# Mutating a minibinder against the hydrogenase-1 operon protein HyaF

The target, HyaF from Enterobacteriaceae (possibly a single domain of it): MWQAATADTLPDDSLLPPPVAGLMNGLPLAHELLAHVRDPALQPHSINLTQLPLSEADRLFLARLCGHGNIQIRISGYGESQINATALRHLWHVRCLDALKGPLLDSYEICPLPELVLAAPEDLADSRQRLDEVCRWLETR

The starting binder, 79 residues long: DPKDLKIEIIINDDGKTILIIIDPNDGTITFKTEGKPDFTAKINPDEFLAVIMLLYAYKNGKPVKITFKDDGTLEIEVD

Predicted complex (target, then binder):
């Protein structure tokens, strides 16, 4: 039998890693992440890093703050998508690379499950009735 | 080429690694874990979406039970 982990923690400012030399955009981004993760409503949110000028220190700072969760998803084909759970509740680190391994997307996603994973089943046969049964089974007590 | 699509899911559960491979081209799902033979089943859209919902339940810390039935299908329970 397989069981899910329960390990999300609520972040606060005391959990911020110590600043290091070369830290720039990483600190305000960390505060933005924490503000959204702390929100009890937990509205879906995306923080796109793709075009931001981030130093190595910025990336290390964010990685230390976010940590590693239990789930890693790799979608491969015409490129590669990596969807990694972080240690923070509902926070995912998403990277999409093109066929030449250049970054198309680098983002932190605040959501129960990233939509990129849900889009992968579109190539399978359409079976609405079976889907409705599974959803009811998961939602009932 | 959409025929090359593959989804690999790695779950680390208390020191054990569970690998789930979904191949939409073959319509198969494969479960691999240490100490057990690999298990491969044909998947239809309902079972594929059930695996997505399993990941949702797992991320939210809900217990999940997976049963591999004799007819080659799988059943997923979320508490």
């Amino acid at each position: 039998m397989w069981q899910a982990a329960t390990a999300d923690t609520l972040p606060d400012d005391s959990l911020l890693p110590p600043p290091v030399a070369g830290l720039m955009n990483g600190l305000p981004l960390a505060h933005e992440l924490l503000a959204h993760v702390r929100d009890p409503a937990l509205q879906p949110h995306s923080i796109n890093l793709t075009q931001l000028p981030l130093s190595e220190a910025d990336r290390l700072f964010l990685a230390r703050l976010c940590g590693h969760g239990n789930i890693q998803i790799r979608i491969s084909g015409y490129g590669e998508s990596q969807i990694n759970a972080t240690a923070l509740r509902h926070l995912w680190h998403v990277r999409c690379l093109d066929a030449l391994k250049g970054p198309l997307l680098d983002s932190y996603e605040i959501c129960p499950l990233p939509e990129l994973v849900l889009a992968a089943p579109e190539d399978l046969a359409d079976s609405r009735q079976r889907l409705d049964e599974v959803c009811r089974w998961l939602e009932t007590r | 080429d959409p025929k090359d699509l593959k989804i690999e899911i790695i779950i680390n559960d208390d020191g054990k690694t569970i690998l789930i491979i979904i191949d939409p081209n073959d319509g198969t799902i494969t479960f691999k874990t240490e100490g057990k033979p690999d298990f491969t089943a044909k998947i239809n859209p309902d079972e594929f979406l059930a695996v997505i919902m399993l990941l949702y339940a797992y991320k939210n810390g809900k217990p999940v039970k997976i049963t591999f039935k004799d007819d080659g299908t799988l059943e997923i329970e979320v508490d």

In the starting model, the binder's first strand ran alongside a target strand. Binder K6, E8, I10 and N12 made backbone hydrogen bonds to target S76, R74, Q72 and N70, respectively, while binder I7 and I9 packed against target I75 and I73. The binder's helix, through Y56, Y58, K59 and N60, reached a patch that included target I71, H90, W92 and P112.

All structures and binding outcomes here were computed from models, and none was measured. Each design was built on the best one so far, called the reference, and compared with it.

## 1. I10→T

Binder I10, in the first strand, paired through its backbone with target Q72. With threonine there, predicted binding was stronger, and this design became the reference.

The hydrogen bonding remained and the pose shifted. Threonine keeps the β-branching that suits a strand while being more polar, which may fit better beside a glutamine, though no new contact accounted for the gain.

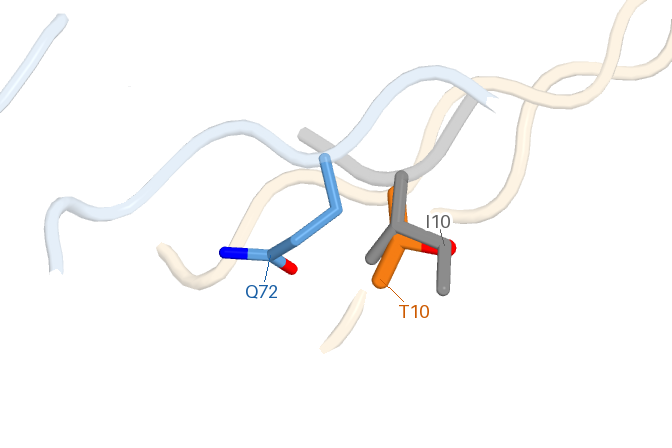
I10→T beside target Q72, with the old side chain in gray, the new one in orange and the target in blue. In every panel, a dashed line is a polar contact in that particular model; the text goes by what most predictions agree on, which may be fewer bonds.

## 2. E8→D

Binder E8 held target R74 through both backbone pairing and a salt bridge. Shortening it to aspartate was predicted to be deleterious, and the reference stayed.

Both interactions survived, so the contacts do not explain the loss. The pose did shift, perhaps to accommodate the shorter reach of the acid.

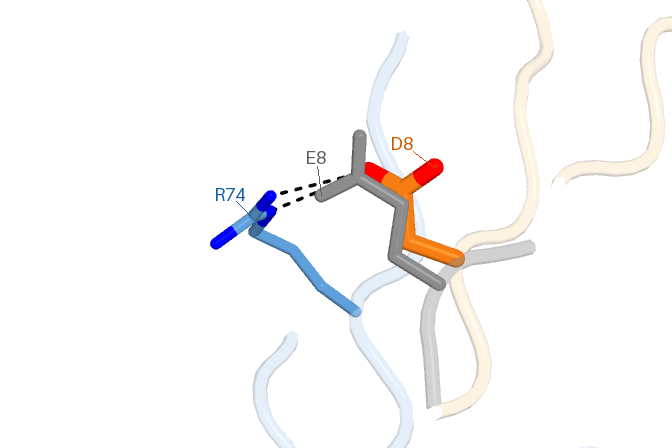
E8→D with target R74.

## 3. P2→N + P24→A

Both prolines lay in binder loops, P2 against target Y78 and P24 against target L124. The modelled interaction got stronger, and both mutations were carried forward in a new reference.

N2 still packed on target Y78, whereas A24 had no persistent target contact. Removing prolines may have let the loops relax, but the contacts offer no clear cause, and neither mutation can be credited alone.

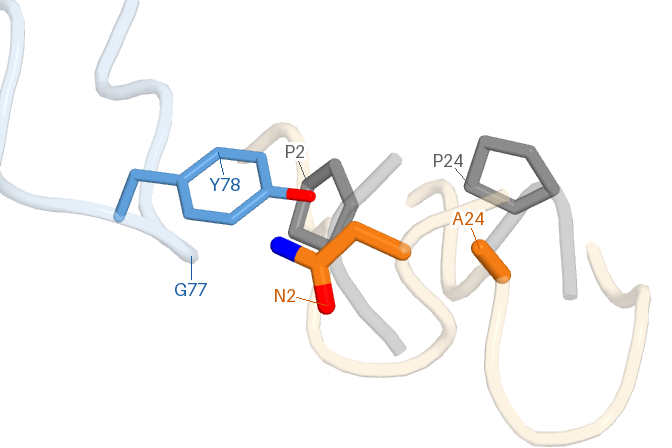
P2→N + P24→A in superposed designs, with target G77 and Y78.

## 4. N2→K

Binder N2 rested against target Y78. Lysine was predicted to be neutral, so the reference kept its asparagine.

K2 made no lasting contact, and the binder helix lost packing between L49 and target L131 and between Y56 and target E139. The contact with target Y78 was apparently dispensable.

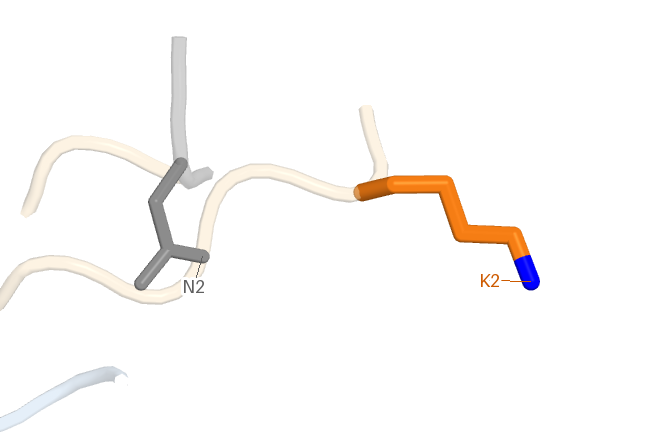
N2→K in superposed designs, with no target residue near enough to draw.

## 5. L5→M + N12→H

Binder L5, in the loop before the first strand, grazed target I75, S76, G77 and A120. At the strand's other end, N12 paired with and packed on target N70. Predicted binding was essentially unchanged, and neither mutation was kept.

M5 packed on target A120, while H12 preserved the pairing and added hydrogen bonding to target N70 and Q72. Extra contacts at the ends of the strand evidently did not guarantee a gain.

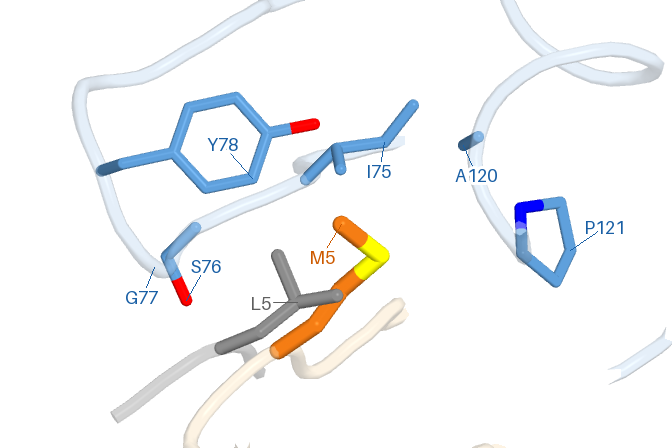
L5→M with target I75, S76, G77, Y78, A120 and P121.

## 6. E8→D

In the reference from design 3, binder E8 still had its backbone pairing and salt bridge with target R74. Here aspartate was predicted to be tolerated, without benefit, and E8 stayed.

D8 kept the pairing but lost the salt bridge, and binder Y56 came off target E139. Design 2 had kept the bridge and fared worse, so the bridge seems a poor guide to the outcome. The effect of this mutation apparently depended on the surrounding binder.

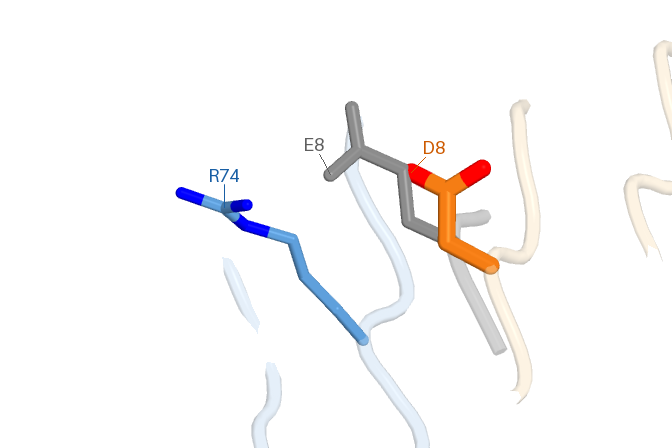
E8→D beside target R74.

## 7. E8→F + I11→T

Binder E8 engaged target R74, and I11, further along the strand, now only brushed target N70 and I71. The pair was predicted to be severely damaging and was discarded.

No reliable binding pose emerged, so new contacts could not be read. Phenylalanine put a bulky ring where an acid had faced arginine, and threonine made position 11 less hydrophobic. Either could have unsettled the strand.

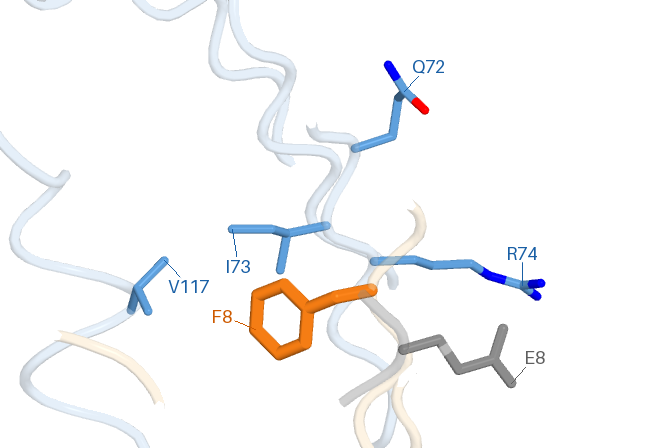
E8→F in superposed designs, with target Q72, I73, R74 and V117.

## 8. V78→Y

Binder V78, in the last strand, made glancing contact with target L138 and R141. Tyrosine left the modelled interaction about as strong as before and was not adopted.

The ring packed on target W137. This edge of the interface seemed to have room for an aromatic side chain but little to gain from one.

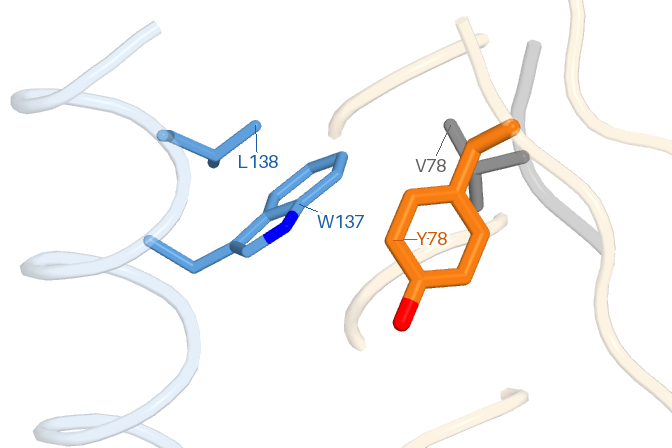
V78→Y with target W137 and L138.

## 9. N2→W + V78→Y

Binder N2 packed on target Y78, while the binder's own V78 lay lightly against target L138 and R141. Predicted binding was weaker, and the reference stood.

The pose shifted, with the new tryptophan on target V134 and the new tyrosine making no consistent contact. Binder Y56 gained target L113 but lost E139. Since V78→Y alone had been neutral, the tryptophan was the likely cause, by itself or in combination, perhaps because its large ring favored a different placement of the binder.

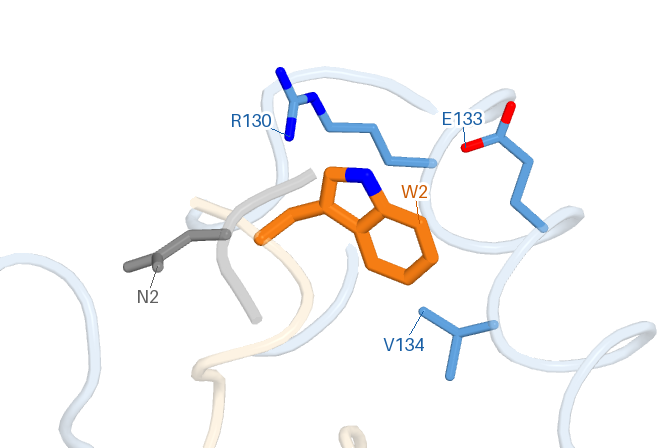
N2→W in superposed designs, with target R130, E133 and V134.

## 10. D4→Q + I11→V

Binder D4, in the opening loop, skimmed target S76 and G77, and I11 just reached target N70 and I71. The modelled interaction got much weaker, and both mutations were dropped.

Q4 barely reached target S76, and V11 packed on I71 in a shifted pose. These contacts hardly explain so large a loss. The lost charge or the smaller strand side chain may have mattered, but the two were not separated.

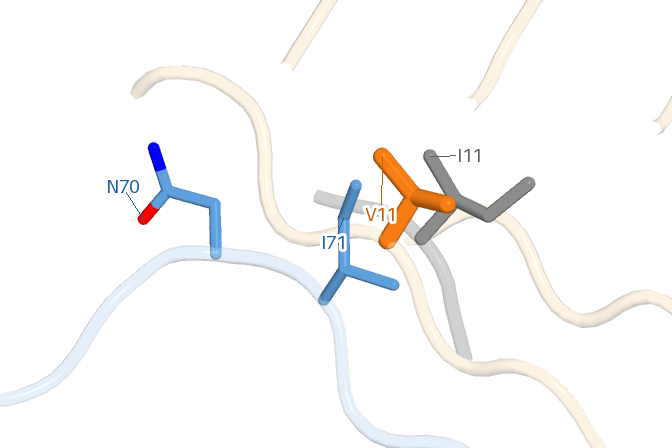
I11→V with target N70 and I71.

## 11. I7→W + L55→Q

Binder I7 in the strand packed on target I75, and L55 in the helix packed on target I71. Together the mutations were predicted to be strongly deleterious, leaving the reference in place.

W7 packed on target I75 and A119 and hydrogen-bonded to the backbone of V117, but Q55 only grazed L113 and V117. The pose moved, and binder Y56 lost target E139. The tryptophan may have been too bulky, or the glutamine too polar, for this hydrophobic surface.

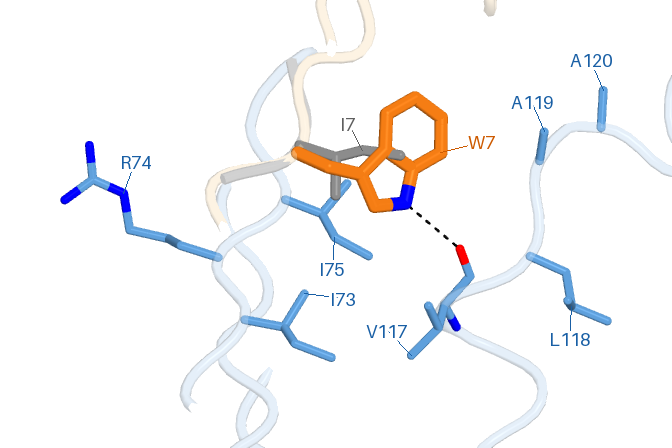
I7→W with target I73, R74, I75 and V117 through A120.

## 12. L5→I + I9→L

Binder L5 lay loosely against target I75, S76, G77 and A120, while I9 packed on target I73 in the middle of the paired strands. Predicted binding was far weaker, and neither mutation was retained.

The model could not place the binder with confidence, although only side-chain branching had changed. Leucine favors strands less than isoleucine does, which makes position 9 a plausible culprit. However, a β-branched residue might also have strained the loop at position 5.

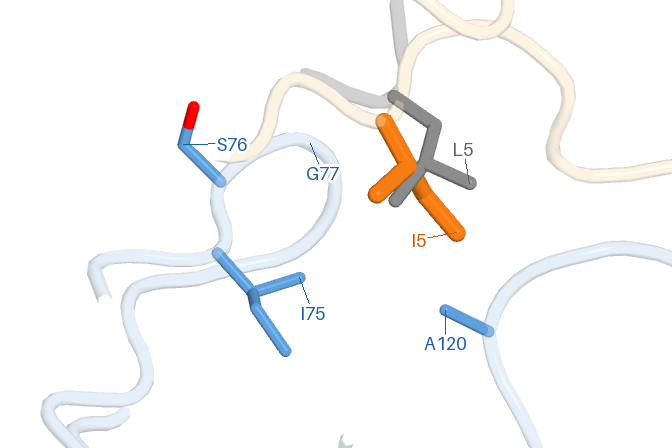
L5→I in superposed designs, with target I75, S76, G77 and A120.

## 13. I11→K + Y56→E

Binder I11 sat at the fringe of target N70 and I71, and Y56 in the helix packed on target P112, L138 and E139. This combination was predicted to be highly damaging and was set aside.

There was no dependable pose. Glutamate removed a broad packing surface and would have brought negative charge near target E139, while lysine charged a hydrophobic strand position. Every design that changed I11 fared much worse, but always with a second mutation, so its importance remained an inference.

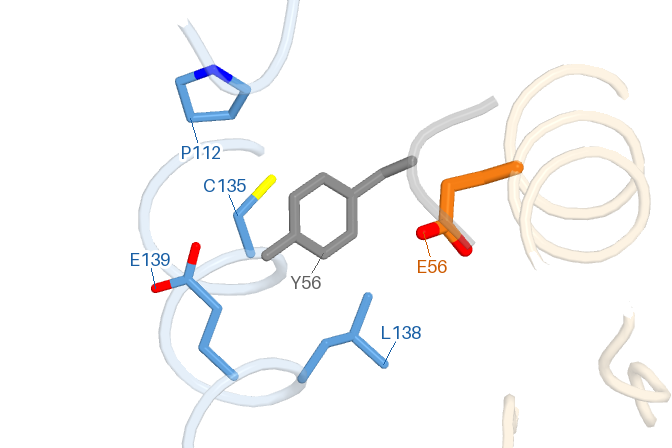
Y56→E in superposed designs, with target P112, C135, L138 and E139.

## 14. N25→K + K59→A

Binder N25, in a loop, had no regular contact with the target. K59, in the helix, packed on target A85 and W92 and hydrogen-bonded to the backbone of T86 and L88. The pair was predicted to be advantageous, and this design became the reference.

K25 likewise stayed clear of the target, and A59 kept only the packing on W92. Nearby, binder Y58 gained a backbone hydrogen bond to target N70, and K62 bonded to the backbone of target R141. The smaller alanine may have let the helix settle more favorably, although a contribution from K25 cannot be excluded.

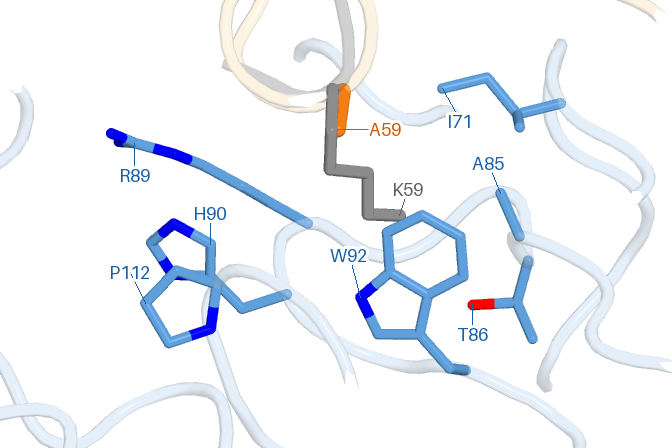
K59→A with target I71, A85, T86, R89, H90, W92 and P112.

## 15. I22→L + N60→E

Binder I22, in the second strand, made no sustained target contact, and N60 in the helix hydrogen-bonded to target H90. The mutations were predicted to be neutral and were not carried forward.

L22 brushed target L124. E60 kept the bond to H90, packed against it and formed a salt bridge with target R89. Meanwhile, binder D46 lost its salt bridge to target R130, and the new bonds from Y58 and K62 disappeared, so gains and losses may have cancelled.

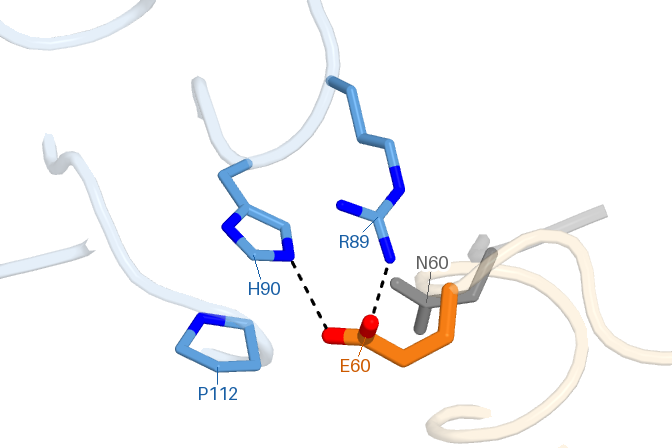
N60→E with target R89, H90 and P112.

## 16. N12→H

Binder N12 paired through its backbone with target N70. With histidine as the only change, predicted binding stayed about the same, and the reference was retained.

H12 kept the pairing, packed on N70 and hydrogen-bonded to target Q72, while binder I11 gained packing on target I71. As in design 5, the preserved backbone pairing seemed to matter more than the added contacts.

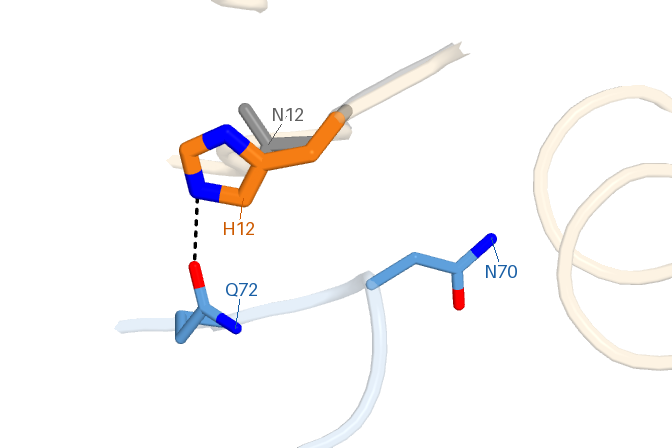
N12→H with target N70 and Q72.

## The best design and what HyaF favors

Design 14 was the best overall, carrying P2→N + I10→T + P24→A + N25→K + K59→A. Its interface was modelled with confidence, and its predicted binding was far stronger than that of the starting binder.

Its sequence: DNKDLKIEITINDDGKTILIIIDAKDGTITFKTEGKPDFTAKINPDEFLAVIMLLYAYANGKPVKITFKDDGTLEIEVD

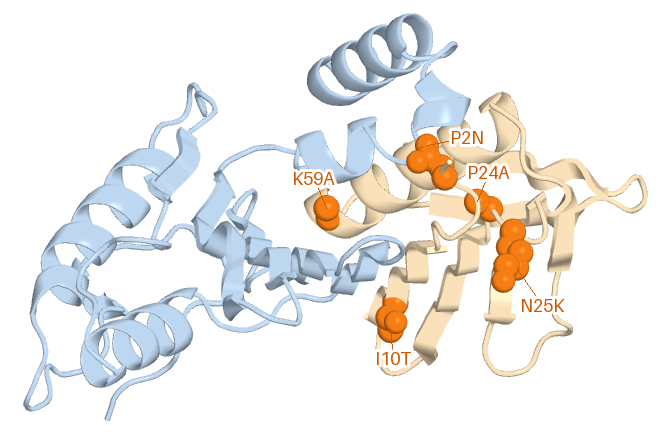
The final complex, with the target in pale blue, the binder in pale orange and side chains that differ from the start as orange spheres.

The predictions favor a binder strand that pairs through positions 6, 8, 10 and 12 with target S76, R74, Q72 and N70. Threonine was preferred to isoleucine at position 10, the only gain traced to a single mutation. Glutamate was the safest choice at position 8, although its salt bridge was absent from the final model. Isoleucines at 7 and 9, against target I75 and I73, are best kept, as is I11.

The models also favor a hydrophobic helix face. Binder F48, L49, I52 and M53, helped by I43 in the preceding loop, covered a target surface that included L113, L118, L124, L131, V134 and L138, though these binder positions were never varied. L55 packed on target I71 and L113, and Y56 spanned P112, L113, L138 and E139. A small residue at 59 suited target W92. Around this core, binder D46 formed a salt bridge with target R130, and N60 hydrogen-bonded to H90.

The predictions argue against polar or charged replacements at binder positions 11, 55 and 56, bulky aromatics at 2, 7 and 8, and even conservative changes at 9 and 11. All of these warnings come from paired mutations, so individual blame is uncertain. Adding peripheral contacts at positions 5, 12, 60 and 78 brought no predicted benefit.